Client: How does a nanobody hold on to a helical surface that mixes greasy leucine, methionine and alanine side chains with charged and polar ones? That is the problem posed by my target, a bacterial trigger factor C-terminal domain-containing protein.

The target sequence is: MLQEIVIKANAEESIKPLVEAAIRNQLKTLQHGITRTKERIAEFEKRAGVSSQEFVESLKAGTIEETLETIDWNMELAALKLLEGQYHSLSEARID

The starting nanobody is: EVQLVESGGGLVQAGGSLRLSCVASGIIMDNNLLAWYRQPPGNERDWVATILEYDALYADSVKGRFTVSRDNAKNTLYLQMNSLEPEDTATYYCWDRHSRIWGQGTLVTVSS

Structure prediction before any mutation:
């Protein structure tokens, strides 16, 4: 579904370049968060000796003990999915 | 000081609704990931929902019935629970990724 947002400002200068810069800055923030989250996930995988796919399968099967480690790991996977979704959505925005 | 305080739990009949609140003191909510977990009696904690800004992910068992939301002005995270089932009986916790702390939890009991 196409979404449209109208931004109105009482300003002497065009605000379009400022809004475009704000979007670019948020995309950089999201990308940085994605990179950091992927690094954290890789650390979990290395310590556990299994992939995140195997971890998720075990979590669904109820064969994993709940520990601070597995809670953090599951949270990082959720974080990655949300961050990538927001990055994708915002990266498709056009300013006319 | 960083603190999470859950409230809104109680006894409810199956098919009913409850709204839980989690007040986050000293926590910056912008670009921060917050989550709800629950612990059924005698069982491990289960993930319920995660929110980043206004985008949310849900566990399959609650999808379509639960909605997470936030109010930045009140520094509060909400969980709207509809069509409650006895299997939803648990202590519900909020979790903040930035501080990595839990709240004390709020008990929800769903009777048949």
């Amino acid at each position: 579904m196409l979404q449209e947002i109208v931004i109105k400002a009482n300003a002497e200068e065009s605000i379009k370049p400022l809004v475009e810069a704000a979007i670019r800055n948020q995309l950089k923030t999201l990308q940085h968060g994605i990179t950091r989250t992927k690094e954290r996930i890789a650390e979990f995988e290395k310590r556990a000796g299994v992939s995140s796919q195997e971890f998720v399968e075990s979590l669904k099967a109820g064969t994993i003990e709940e520990t601070l480690e597995t809670i953090d790991w599951n949270m990082e996977l959720a974080a990655l999915k949300l961050l990538e979704g927001q990055y994708h959505s915002l990266s498709e925005a056009r300013i006319d | 000081e960083v603190q999470l305080v859950e409230s809104g739990g109680g006894l409810v009949q199956a098919g009913g609704s409850l709204r839980l609140s989690c007040v986050a003191s000293g926590i910056i909510m912008d670009n921060n990931l917050l989550a709800w977990y629950r612990q059924p009696p005698g069982n491990e904690r289960d993930w319920v929902a995660t929110i980043l800004e206004y985008d949310a992910l849900y566990a399959d068992s609650v999808k379509g019935r639960f909605t997470v939301s936030r109010d930045n002005a009140k520094n509060t995270l909400y969980l709207q629970m509809n069509s409650l089932e006895p299997e939803d009986t648990a202590t519900y916790y909020c979790w903040d990724r930035h501080s990595r702390i839990w709240g004390q939890g709020t008990l929800v009991t769903v009777s048949s």

Consultant: It has to cover the nonpolar surface while accommodating the polar groups around it. The structures and binding effects here, however plausible, are all computed rather than measured. Numbering runs sequentially along each chain, with no antibody scheme, and every change is to the binder.

Client: What happens to binding in the A35P variant?

Consultant: It likely drops sharply. Ala35, at the end of CDR1, rests against the target's Met75, and with proline there the model finds no reliable docking. Proline restricts the backbone and lacks an amide hydrogen, so it may distort this strand. The starting design remains the running best.

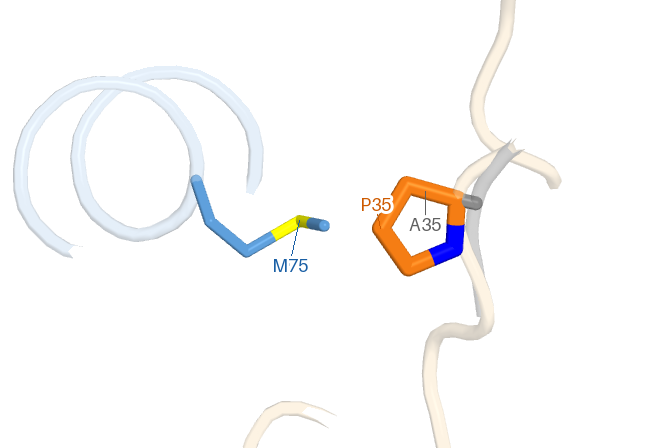
Close-up of A35P laid onto the earlier pose near target Met75, with the old side chain gray, the new one orange and the target's residues blue. Dashes in these pictures mark polar contacts in a single prediction; the discussion ignores those that don't recur across predictions.

Client: Would L57K hurt how this binder sticks to the target?

Consultant: Yes, it's predicted to hurt badly. Leu57 in CDR2 lies against the target's Ala78, Lys81 and Leu82, whereas the lysine variant has no dependable pose. A positive charge is probably unwelcome on that greasy patch, next to another lysine. Leucine stays.

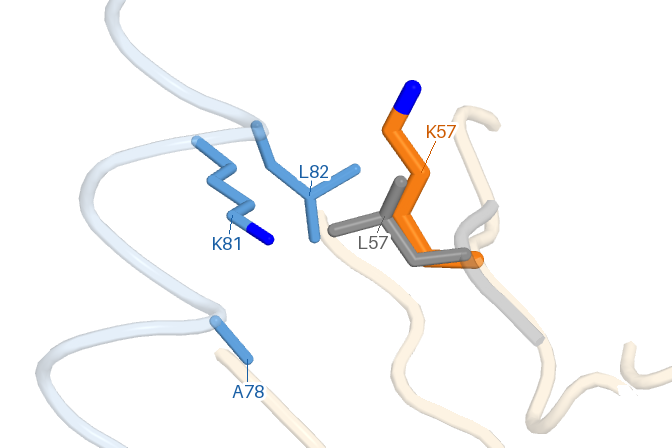
Close-up of L57K with target Ala78, Lys81 and Leu82.

Client: True or false: compared with the running best, T50N changes binding very little.

Consultant: False; predicted binding deteriorates. Thr50 in CDR2 touches the target's Ala78, and asparagine leaves the docking uncertain. Trading threonine's branched shape and methyl group for a polar amide may suit that nonpolar neighbour poorly. Threonine stays.

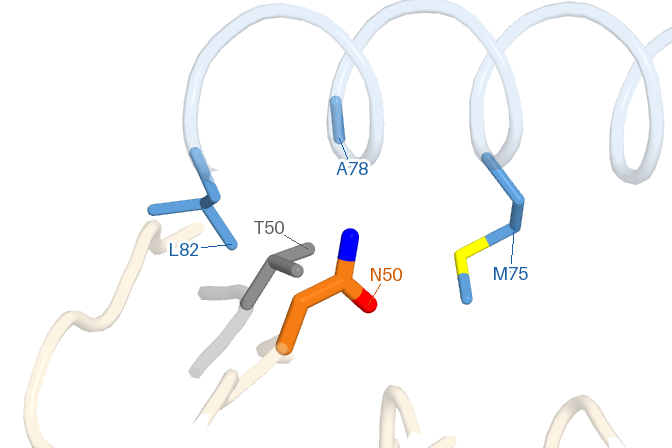
Close-up of T50N with target Met75, Ala78 and Leu82.

Client: What happens to binding with L52H?

Consultant: It likely goes up. Leu52 in CDR2 sits against the target's Leu82, Leu83 and Gln86, with a backbone hydrogen bond to Gln86. Histidine keeps all that and adds another hydrogen bond to Gln86, so its ring seems to serve both greasy and polar neighbours. Elsewhere, binder Asn31 gains contact with target Thr29, and binder Asp46 replaces Glu44 as the like charge near target Glu66. This becomes the running best.

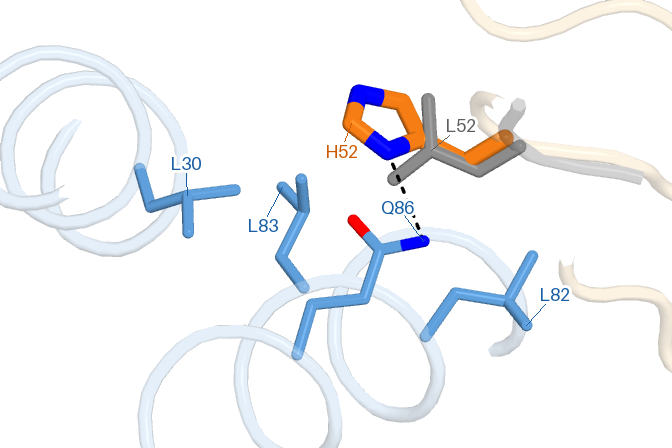
Close-up of L52H with target Leu30, Leu82, Leu83 and Gln86.

Client: Would L33M hurt?

Consultant: Yes, it's expected to weaken binding. In the running best, Leu33 of CDR1 touches only the target's Ala79. Methionine also reaches Met75 and Leu83, and binder Arg97 picks up Ala79. But binder Asn31 loses its hydrogen bond to target Gln26 and its contact with Thr29. The longer chain may nudge the loop out of place, so we keep leucine.

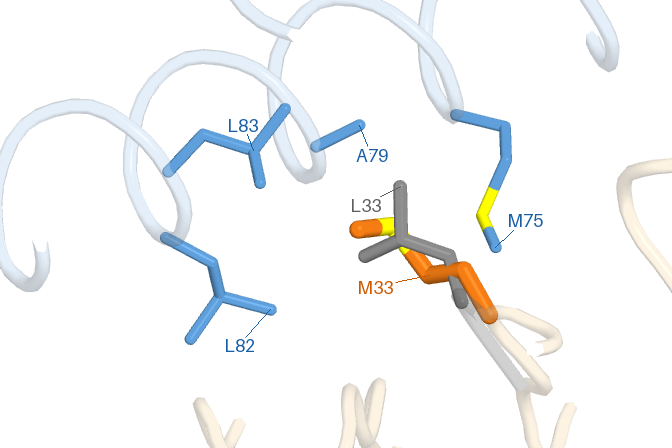
Close-up of L33M with target Met75, Ala79, Leu82 and Leu83.

Client: True or false: R100K makes little difference to binding.

Consultant: True, as modelled. Arg100 in CDR3 sits near the target's Arg40, a like charge. Lysine makes no lasting target contact but is still positive, which may be why little changes. The running best keeps arginine.

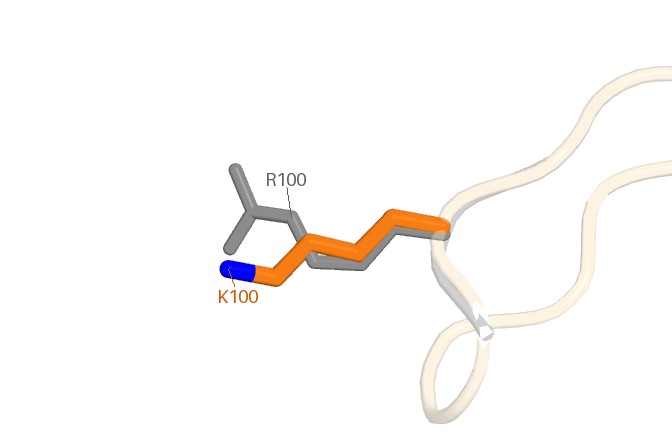
Close-up of R100K, with the old binder laid onto the new pose and no target residue near enough to draw.

Client: What does L57V do to binding?

Consultant: It likely strengthens it. Valine keeps leucine's contacts with target Ala78 and Leu82 and gives up Lys81, while binder Thr50 eases off Leu82. Those losses don't explain a gain, though a compact, branched, nonpolar side chain may fit this stretch of CDR2 better. Val57 joins His52 in the running best.

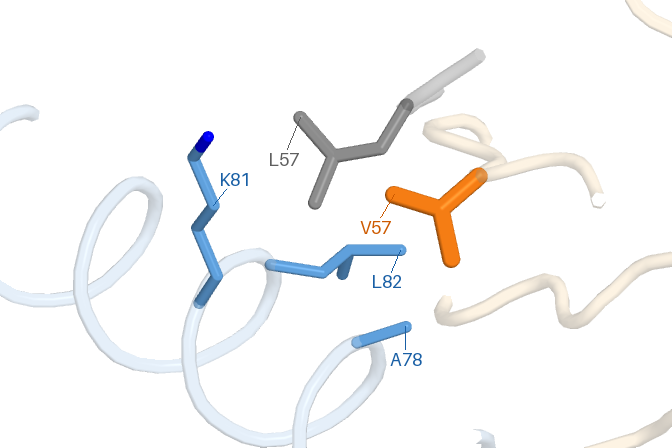
Close-up of L57V with target Ala78, Lys81 and Leu82.

Client: Would H98D hurt how the binder sticks?

Consultant: Yes, it's predicted to hurt. His98 in CDR3 has no consistent target contact, while aspartate forms a salt bridge with the target's Arg36. That looks favorable, so the contacts don't account for the result. An exposed salt bridge can be worth little once the cost of shedding water is paid. Histidine stays.

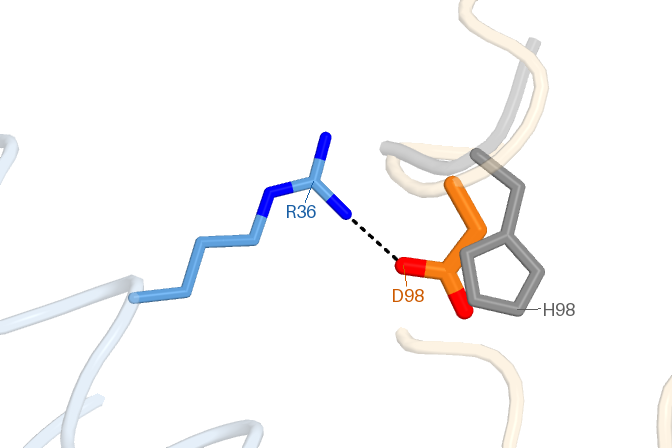
Close-up of H98D with target Arg36.

Client: True or false: V57P leaves binding much as it is.

Consultant: False; computed binding deteriorates severely. Val57 covers target Ala78 and Leu82, but proline yields no trustworthy pose. Being compact and nonpolar is apparently not enough, perhaps because proline disrupts the CDR2 backbone. We keep valine.

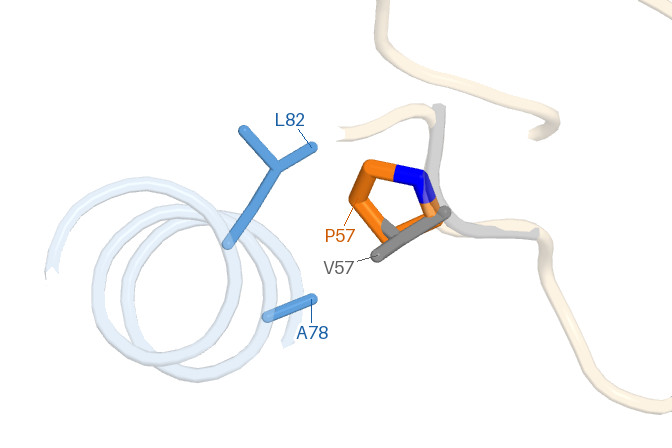
Close-up of V57P laid onto the earlier pose, with target Ala78 and Leu82.

Client: What happens in the L33F variant?

Consultant: Binding likely falls a long way. Where leucine meets only target Ala79, phenylalanine also touches Met75, Leu82 and Leu83, and the binder shifts. Binder Ala35 gains target Met75, and binder Arg45 forms a salt bridge with target Glu66 as Asp46 leaves it. Yet binder Asn31 again loses Gln26 and Thr29 on the target. As with methionine, extra reach seems to displace CDR1, so leucine stays.

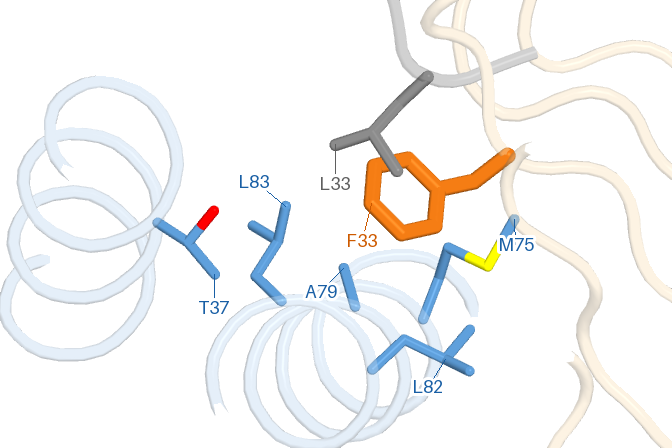
Close-up of L33F with target Thr37, Met75, Ala79, Leu82 and Leu83.

Client: Would T50N hurt now that His52 and Val57 are in place?

Consultant: Yes, and this time the predicted loss is large. Thr50 now only grazes the target's Met75 and Leu82, yet asparagine again leaves no convincing pose. Such light contacts don't explain that; threonine may help support the shape of CDR2. It stays.

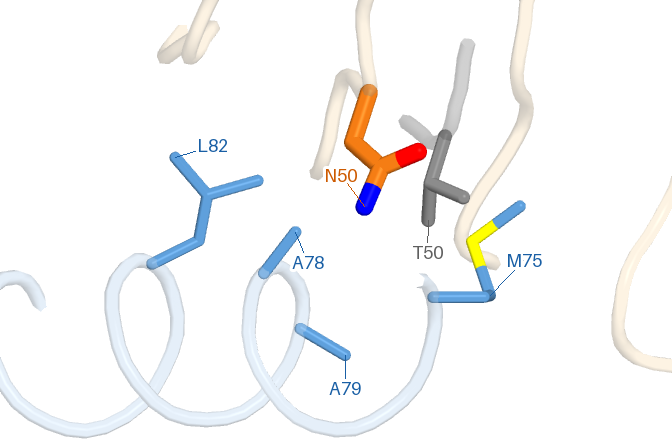
Close-up of T50N with target Met75, Ala78, Ala79 and Leu82.

Client: True or false: on the current running best, R100K changes binding very little.

Consultant: True again, by prediction. Arg100 now lies near both Arg36 and Arg40 of the target. Lysine has no regular contact with either, but retains the positive charge. The change isn't carried forward.

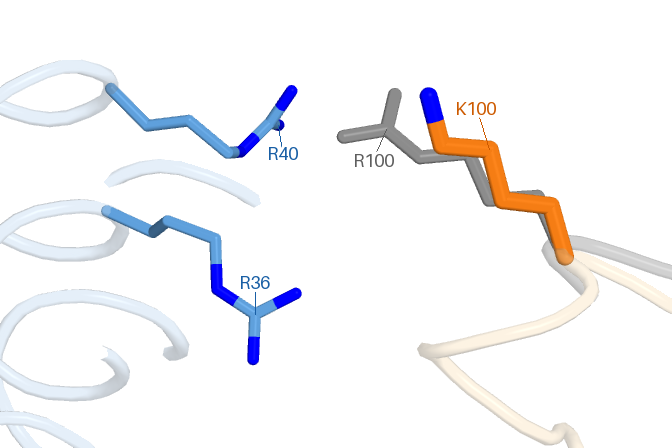
Close-up of R100K with target Arg36 and Arg40.

Client: What becomes of binding with R97Y?

Consultant: It likely goes down steeply. Arg97 in CDR3 forms a salt bridge with target Glu76, hydrogen-bonds to Thr37 and leans on Arg36, despite the like charges of Arg36 and Arg40. With tyrosine, no pose can be trusted. A neutral ring cannot replace the salt bridge, which probably outweighs that repulsion. Arginine stays.

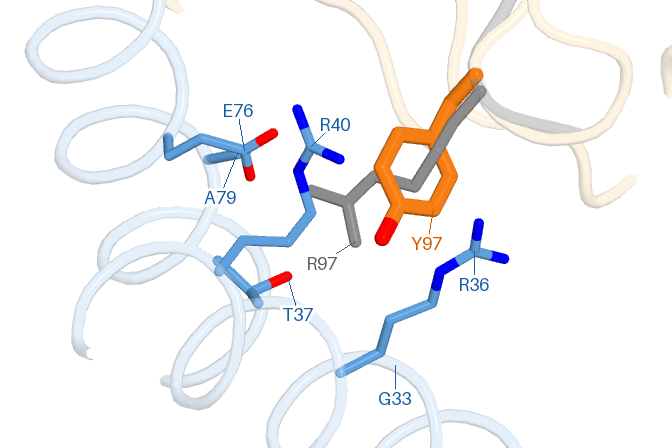
Close-up of R97Y laid onto the earlier pose, with target Gly33, Arg36, Thr37, Arg40, Glu76 and Ala79.

Client: Would R100N hurt the binder's hold?

Consultant: No, it should help, actually. Asparagine makes no persistent target contact where arginine sat near target Arg36 and Arg40, and binder Arg97 now settles against Arg40. Lysine also lost those close approaches without a benefit, so the gain plausibly comes from removing the positive charge altogether. Asn100 enters the running best.

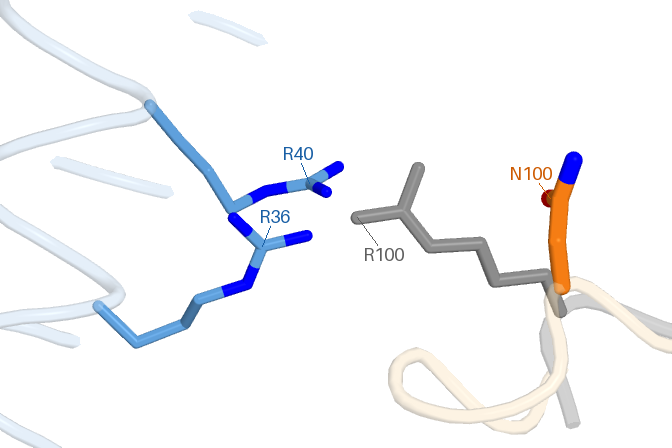
Close-up of R100N with target Arg36 and Arg40.

Client: True or false: going back to leucine with H52L changes binding very little.

Consultant: False; modelled binding deteriorates greatly. Leucine still touches target Leu82, Leu83 and Gln86 and keeps the backbone hydrogen bond, but the additional bond to Gln86 disappears. That supports the idea that this bond is histidine's advantage. His52 stays.

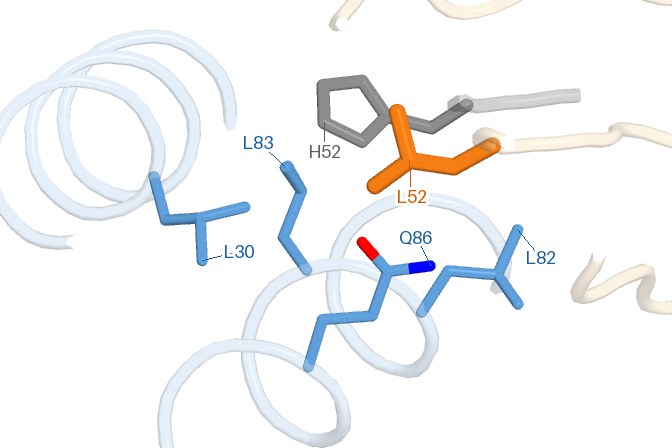
Close-up of H52L with target Leu30, Leu82, Leu83 and Gln86.

Client: What happens to binding in the N31A variant?

Consultant: It likely goes down. Asn31 in CDR1 hydrogen-bonds to target Gln26 and touches Thr29, and alanine does neither. Binder Glu53 picks up a hydrogen bond to Gln26, apparently too little compensation, while binder Leu33 loses target Ala79. The amide seems to help seat the loop, so asparagine stays.

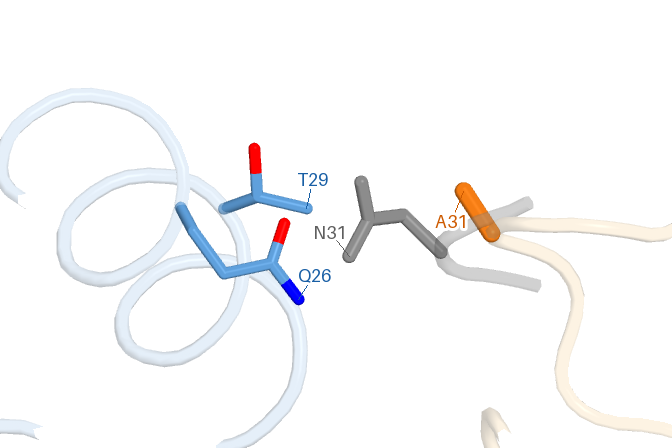
Close-up of N31A with target Gln26 and Thr29.

Client: Which design comes out best overall?

Consultant: The one carrying L52H, L57V and R100N. It is predicted to bind far better than the start, with a confidently modelled interface.

Its sequence is: EVQLVESGGGLVQAGGSLRLSCVASGIIMDNNLLAWYRQPPGNERDWVATIHEYDAVYADSVKGRFTVSRDNAKNTLYLQMNSLEPEDTATYYCWDRHSNIWGQGTLVTVSS

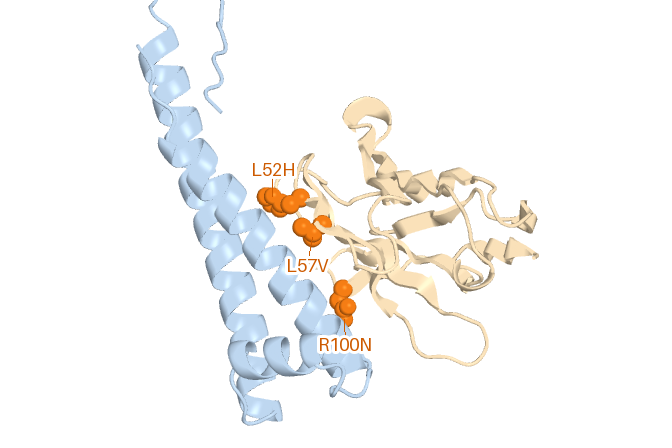
The whole final complex, with the target pale blue, the binder pale orange and side chains that differ from the start as orange spheres.

Client: So what does this target want from a binder?

Consultant: The predictions favor well-fitted nonpolar side chains over the target's Met75, Ala78, Ala79 and Leu82: leucine at binder position 33 and valine at 57, alongside Trp47 and Trp95. Around these, they favor matched polar partners. Binder His52 bonds to target Gln86 while covering Leu82 and Leu83, Asn31 bonds to target Gln26, and Arg97 pairs with target Glu76 and Thr37. Binder Asp55, Tyr37 and Glu44 also meet target Gln86, Asp72 and Leu68 respectively, though their worth is untested.

Near the target's Arg36 and Arg40, the predictions prefer neutral asparagine at binder position 100 to a positive charge, yet disfavor aspartate at 98. They also argue against proline at 35 or 57, lysine at 57, asparagine at 50, and methionine or phenylalanine at 33, where extra contacts come with the loss of Asn31's hold on the target.